# Tuning a minibinder against acylphosphatase

The target is an acylphosphatase from Bacillota, a small enzyme that hydrolyses acyl phosphates. The site in question spans a helix, a neighbouring strand and nearby loops.

Target sequence: MKRYYILFEGRVQQVGFRSFVAMIAIRHQLTGTVQNLDNGMVACYLQGKQENINHTLDIILKGNQFIHVTNYRLKEVPFQKQEHKFVILY

The starting minibinder, 65 residues long: MTLTERSIEYVRELFRLMGEEPKSIEPIPFPDGSVALIVRLEDDSVVIFFDKDGRPIEFEYLPNQ

Predicted starting complex, target first:
Amino acid sequence: MKRYYILFEGRVQQVGFRSFVAMIAIRHQLTGTVQNLDNGMVACYLQGKQENINHTLDIILKGNQFIHVTNYRLKEVPFQKQEHKFVILY
Amino acid sequence: MTLTERSIEYVRELFRLMGEEPKSIEPIPFPDGSVALIVRLEDDSVVIFFDKDGRPIEFEYLPNQ
Repeated sequence: MKRYYILFEGRVQQVGFRSFVAMIAIRHQLTGTVQNLDNGMVACYLQGKQENINHTLDIILKGNQFIHVTNYRLKEVPFQKQEHKFVILY
Repeated sequence: MTLTERSIEYVRELFRLMGEEPKSIEPIPFPDGSVALIVRLEDDSVVIFFDKDGRPIEFEYLPNQ
């Protein structure tokens, strides 16, 4: 079980990105959060099995006709034992 | 459209953009005016909670039993 903080750049705000991330993450049994930042980036916490995090990131990076991630950065962070859902923060 | 109808359409659009179709979408309205949608898939389910403004806020995984 791992937890990552991820910053996404690109065409990632006002294109359904937060819901896209949340649905893919929960479908891969991940928990965490996703939030638009004032600077146009999207901040995300993903927590779960490493292989499921990797699969989730692969799908996110493929995007769709509206969502285009141009760059991302991630950092491993401490595991959150009490996290059981994926939450969109507004 | 009602909040429930808007929330269902939101989920259908989300799944369409993912290239998938849910088996069913069951709305559960709450007394405070919010709604949850139980989205049934091939092997499991996802519950999506919407606030009173129709924005999705929480996603929960339900393994199929």

The target's helix presents S19, F20, A22, M23, I24, I26 and R27, while its strand runs from F86 to I88, flanked by K85 and Y90. Every structure and binding verdict here comes from a computed prediction, with nothing measured. Each design mutates the baseline, meaning the best binder so far. Residues belong to the binder unless marked as the target's.

## Design 1: M18Y/P56I

Problem: M18, in the first helix, touches target F20 and M23, and loop residue P56 rests against target I88. Would you expect M18Y/P56I to loosen the binder's hold?

Solution: Yes, the predicted hold loosens. Y18 leaves target F20 and reaches target I24, R27 and H28, while I56 keeps proline's contacts. The ring may fit poorly, or the loop may miss proline's rigidity.

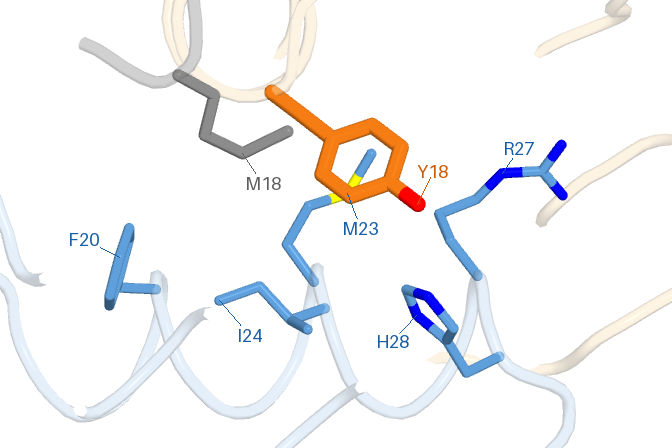
M18Y beside target F20, M23 and R27, with the old side chain gray, the new one orange and target residues blue. In every panel, a dashed line is a polar contact in that particular model; the discussion ignores those that don't recur across predictions.

## Design 2: L41F/P56S

Problem: Loop residue L41 leans on target R27, and P56 on target I88. Is complex formation favoured or disfavoured by L41F/P56S?

Solution: Strongly disfavoured, in the model. F41 still meets target R27, while S56 trades target I88 for a hydrogen bond to target S19. That bond may be poor compensation for losing a rigid, nonpolar ring.

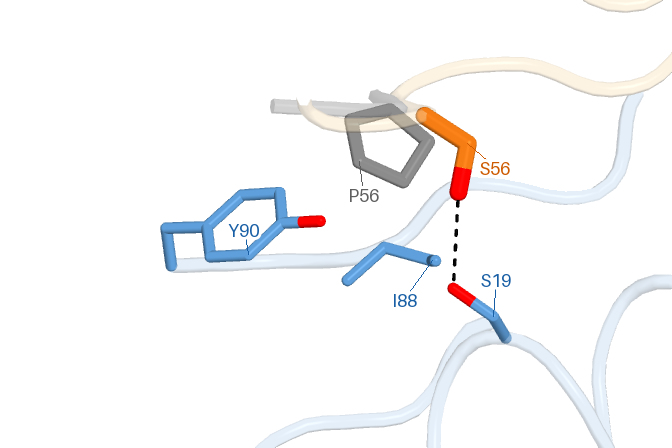
P56S with target S19, I88 and Y90.

## Design 3: V47K/I57V

Problem: V47, in the third strand, has no steady target contact. I57, in the fourth, pairs backbones with target I88 and touches target Y90. Should we worry that V47K/I57V might wreck binding?

Solution: No, binding is predicted to improve, and this becomes the baseline. V57 keeps the pairing but leaves target Y90, K47 finds no steady partner, and E58 gains packing against target K85. These contacts don't clearly explain the gain.

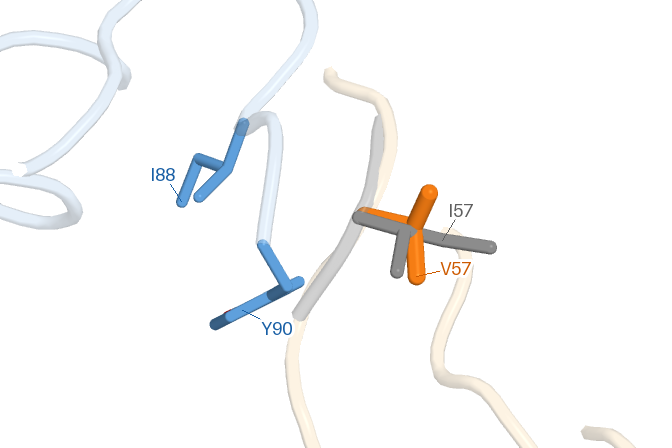
I57V with target I88 and Y90.

## Design 4: E20Q/P56K

Problem: Loop residue E20 forms a salt bridge with target R27. P56 touches target I88, and its backbone hydrogen-bonds to target Y90. Does E20Q/P56K weaken or strengthen binding?

Solution: It weakens predicted binding sharply. Q20 offers target R27 only a hydrogen bond, and K56 loses both of proline's contacts, meeting target V87 instead. Lost charge pairing and a displaced loop could both contribute.

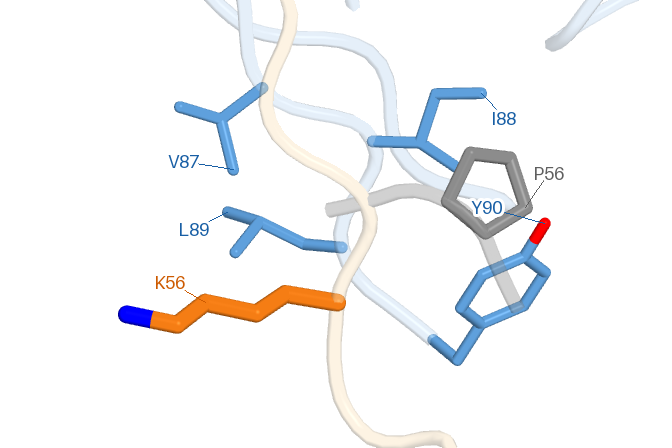
P56K with target V87, I88 and Y90, the old binder overlaid on the new pose.

## Design 5: R55L/P56A

Problem: Loop neighbours R55 and P56 lie against target Y90 and I88, respectively. Would you expect R55L/P56A to loosen the grip?

Solution: Yes, the modelled grip loosens. Both positions keep their contacts with target Y90, but A56 no longer reaches target I88. Alanine may be too small and flexible here, though R55L could share the blame.

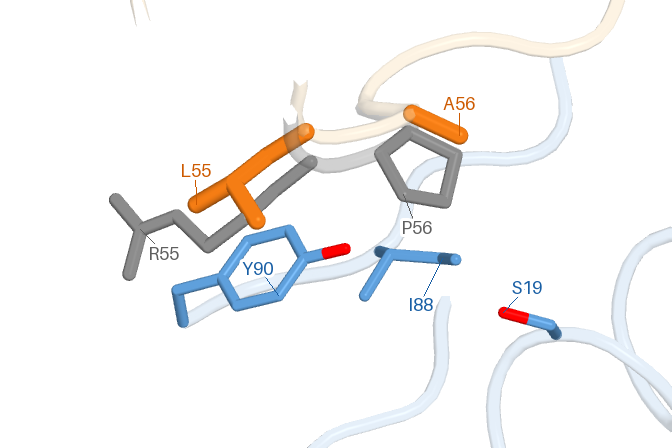
R55L/P56A with target S19, I88 and Y90.

## Design 6: M18P/P56F

Problem: In this baseline, M18 touches target M23 and P56 touches target I88. Does M18P/P56F favour or disfavour the complex?

Solution: The prediction disfavours it heavily. No reliable arrangement emerges, so there are no new contacts to read. Proline probably disrupts the helix, while phenylalanine may crowd the loop.

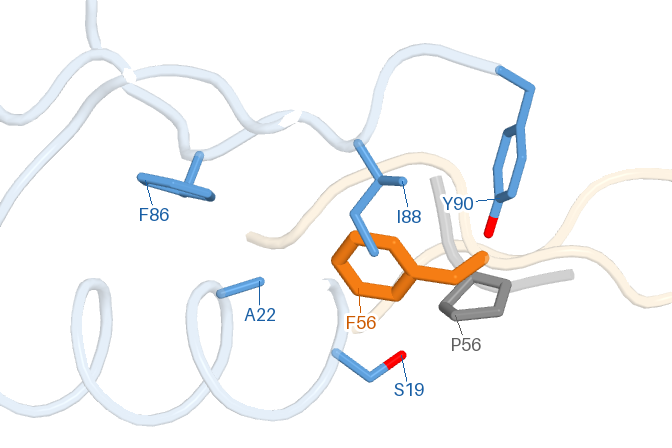
P56F overlaid on the earlier pose, with target S19, I88 and Y90.

## Design 7: E58Y/F59E

Problem: In the fourth strand, E58 forms a salt bridge with target K85, and F59 nestles among target A22, M23, I26 and I88. Is E58Y/F59E cause for concern?

Solution: Yes, binding is predicted to be far worse, and the binder cannot be placed with confidence. The likely reason is that the pair removes a salt bridge while pushing a charge into a hydrophobic patch.

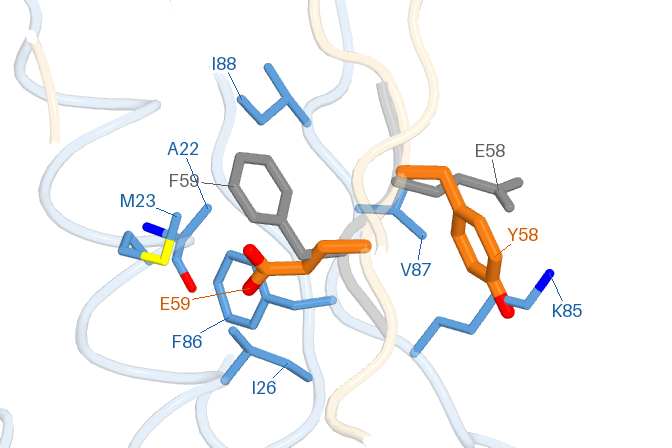
E58Y/F59E overlaid on the earlier pose, with target M23, I26, K85 and I88.

## Design 8: L17F/Y61W

Problem: Helix residue L17 touches target F66, and Y61, in the fourth strand, meets target I26 and Q29. Does L17F/Y61W weaken or strengthen binding?

Solution: Computed binding weakens. F17 adds target F20, N64 and I67, but W61 loses target Q29 and L14 loses target M23. The larger rings may win contacts at their neighbours' expense.

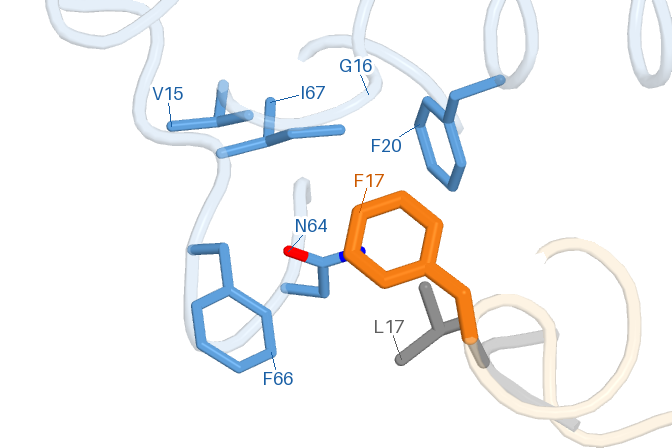
L17F with target F20, N64, F66 and I67.

## Design 9: T2S/F49Y

Problem: T2, near the chain's start, has no lasting target contact, and F49, in the third strand, grazes target K85. Would you expect T2S/F49Y to loosen the hold?

Solution: No, the predicted hold is about the same, and the baseline stays. S2 and Y49 behave like their predecessors, probably because these are mild changes at the periphery.

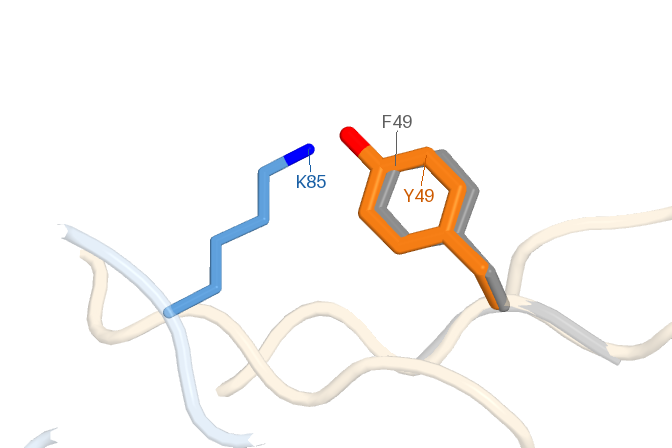
F49Y with target K85.

## Design 10: E20Q/P56F

Problem: E20 pairs with the charge of target R27, and P56 sits against target I88. Is complex formation favoured or disfavoured by E20Q/P56F?

Solution: Strongly disfavoured in the prediction, which yields no trustworthy pose. Both designs containing P56F end this way, hinting that the loop cannot accommodate the ring, although neither tests it alone.

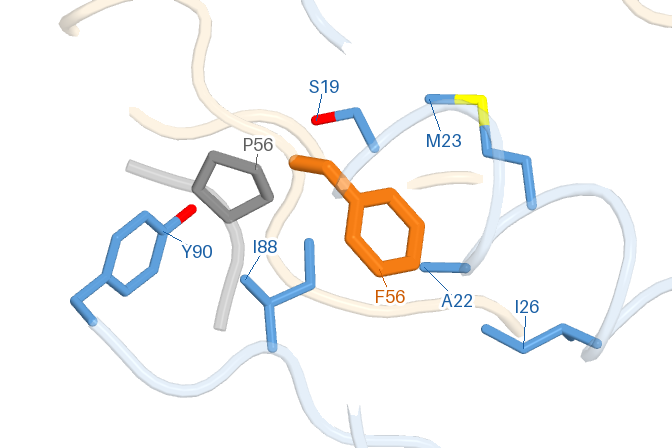
P56F with target S19, A22, I88 and Y90.

## Design 11: L14I/R55F

Problem: Helix residue L14 contacts target S19 and M23, and R55 contacts target Y90. Should we worry about L14I/R55F?

Solution: Yes, binding is expected to worsen. F55 still meets target Y90, but I14 loses target S19 and L17 loses target F66. Isoleucine branches close to the backbone, which may change how the helix sits.

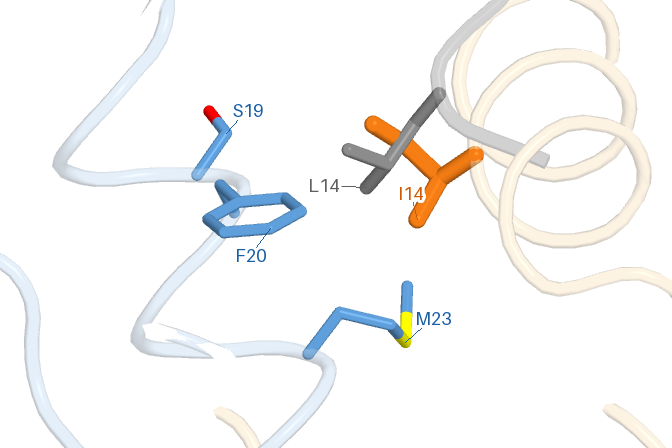
L14I with target S19, F20 and M23.

## Design 12: L14S/E20R

Problem: L14 spans target S19 and M23, while E20 bridges to target R27. Does L14S/E20R weaken or strengthen binding?

Solution: It weakens binding in the model. S14 reaches only target M23, and R20 puts a positive charge beside target R27. Reduced packing and repulsion are both plausible costs.

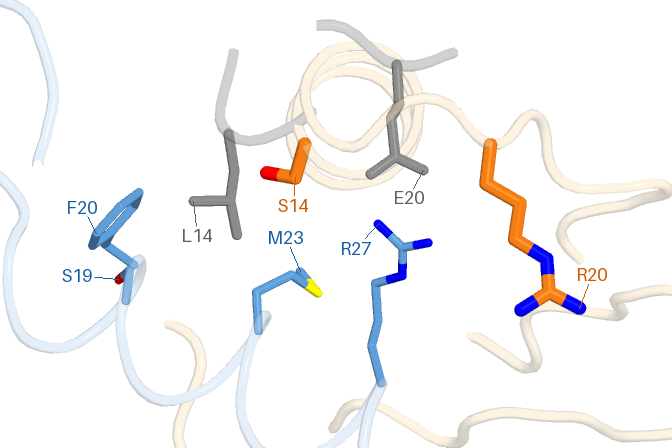
L14S/E20R with target S19, M23 and R27.

## Design 13: Y10H/L17M

Problem: On the first helix, Y10 touches and hydrogen-bonds to target S19, and L17 touches target F66. Would you expect Y10H/L17M to loosen the hold?

Solution: No, the predicted hold tightens, making this the baseline. H10 keeps the hydrogen bond, and M17 only brushes target V15, G16, N64 and I67. L14 and M18 both gain target F20, suggesting that a smaller ring and a flexible chain together let the helix settle.

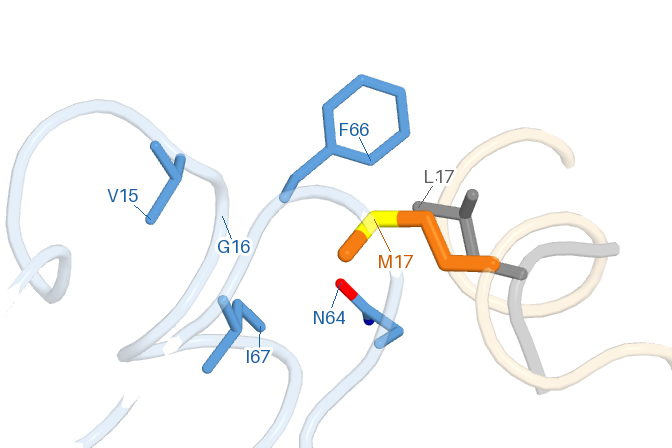
L17M with target V15, G16, N64, F66 and I67.

## Design 14: E20D/V46I

Problem: E20 pairs with target R27, and V46, in the third strand, touches target M23 and I26. Does E20D/V46I favour or disfavour the complex?

Solution: Neither, by prediction, so the baseline stays. D20 keeps the salt bridge, and I46 swaps target M23 for target R27. The shorter acid seems sufficient.

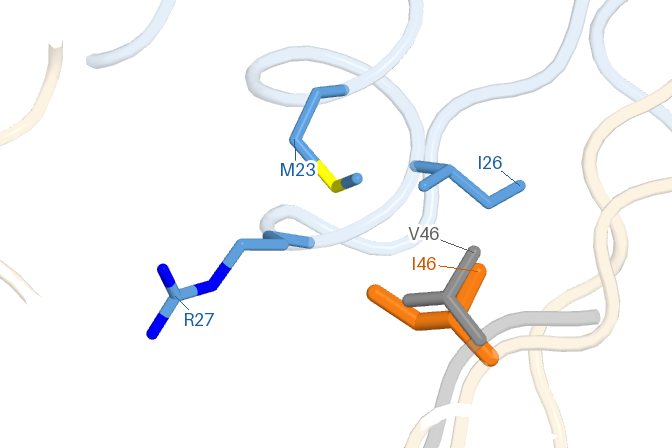
V46I with target M23, I26 and R27.

## Design 15: F15L/N64P

Problem: Helix residue F15 rests on target M23, while the binder's own N64, in its tail, has no steady target contact. Might F15L/N64P wreck binding?

Solution: No, predicted binding is about the same, and neither mutation is kept. L15 only skims target M23 and P64 stays uninvolved, so the ring at position 15 appears dispensable.

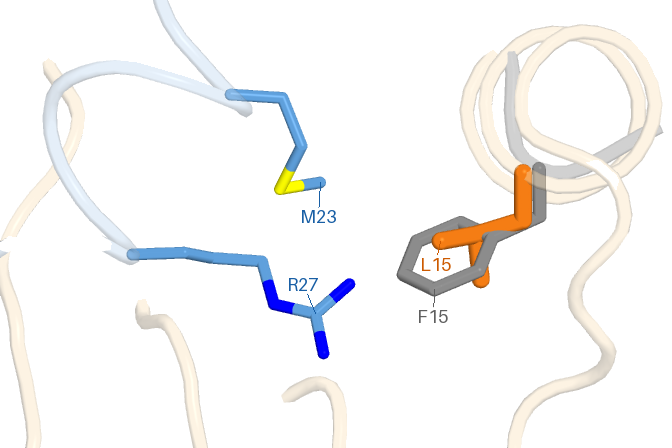
F15L with target M23 and R27.

## Design 16: V57G/F59W

Problem: V57 and F59 pair backbones with target I88 and F86, and the F59 ring lies between the target's helix and strand. Does V57G/F59W weaken or strengthen binding?

Solution: Modelled binding weakens greatly. The backbone bonds survive, but W59 shifts its packing from target I88 to target F86, and L14 and M18 leave target F20. Tryptophan may be too bulky, and glycine may slacken the strand.

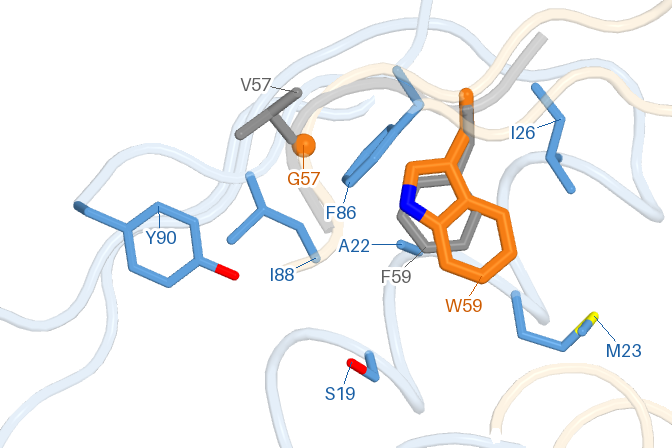
V57G/F59W with target A22, M23, I26, F86 and I88.

## Design 17: F49D/V57L

Problem: F49 grazes target K85, and V57 pairs with the backbone of target I88. Would you expect F49D/V57L to loosen the grip?

Solution: No, the computed grip is essentially unchanged, and the baseline stands. D49 finds no steady partner, while L57 keeps the pairing and adds target Y90. That extra packing seems to count for little.

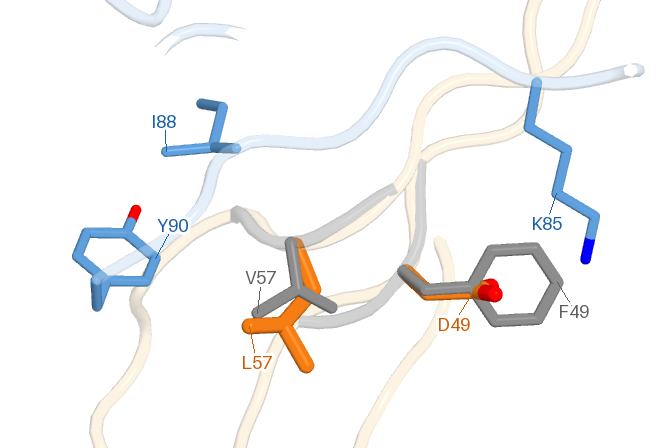
F49D/V57L with target K85, I88 and Y90.

## Design 18: M18L/F59V

Problem: M18 now covers target F20, M23 and I24, and F59 contacts target A22, M23, I26 and I88. Is complex formation favoured or disfavoured by M18L/F59V?

Solution: It is predicted to be strongly disfavoured. L18 keeps methionine's partners, but V59 loses target A22 and I88. Valine is probably too short to span the patch.

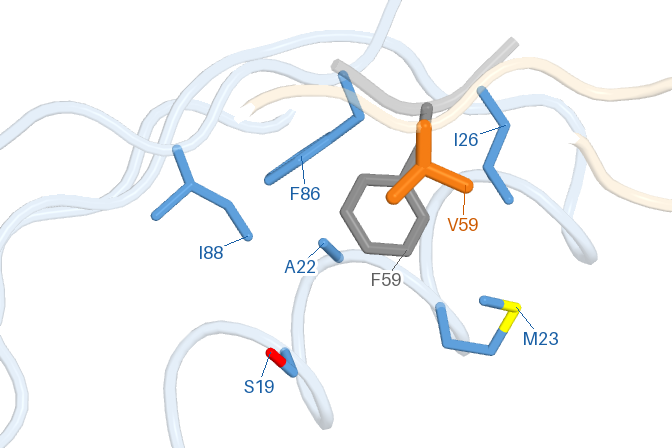
F59V with target A22, M23, I26 and I88.

## Design 19: M18L/E58F

Problem: M18 lies on target F20, M23 and I24, while E58 touches target V87 and forms a salt bridge with target K85. Should M18L/E58F worry us?

Solution: Yes, predicted binding worsens. Both new residues keep their packing partners, but the salt bridge disappears and L14 leaves target F20. Since design 18 shares M18L and falls further, F59V appears costlier than E58F.

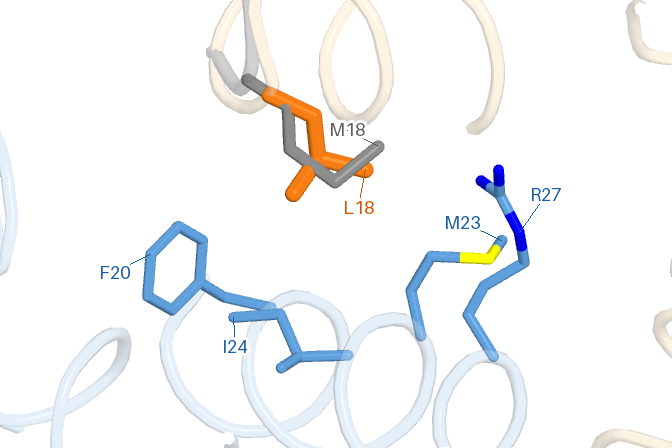
M18L with target F20, M23 and I24.

## What this target wants

The best binder is design 13, which carries Y10H/L17M/V47K/I57V. It is predicted to bind far better than the start, with a confidently modelled interface.

Final sequence: MTLTERSIEHVRELFRMMGEEPKSIEPIPFPDGSVALIVRLEDDSVKIFFDKDGRPVEFEYLPNQ

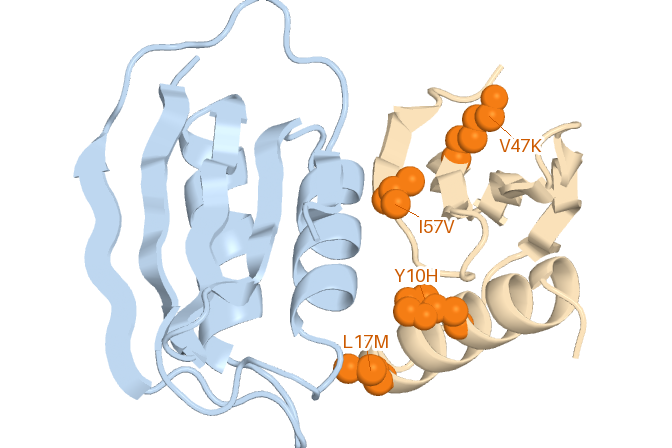
The final complex, with the target pale blue, the binder pale orange and side chains that differ from the start as orange spheres.

The predictions favour a binder that pairs its fourth strand with target F86 and I88 while covering the hydrophobic face around target M23. Because mutations come in pairs, individual preferences remain inferences.

Phenylalanine suits position 59, linking the target's helix and strand, and designs with a smaller, larger or charged residue there fare far worse. Position 57 accepts valine, leucine or isoleucine. Position 56 appears to want proline, since every design replacing it loses ground. Acids at positions 20 and 58 complement target R27 and K85.

On the helix, the models favour a hydrogen bond from position 10 to target S19, flexible methionine at 17, and L14 and M18 against target F20 and M23. Positions 2, 15, 46, 49 and 64 tolerate the changes tried. The predictions argue against proline within the helix, glycine in the pairing strand, a positive charge facing target R27, and extra aromatic bulk where the surfaces already meet.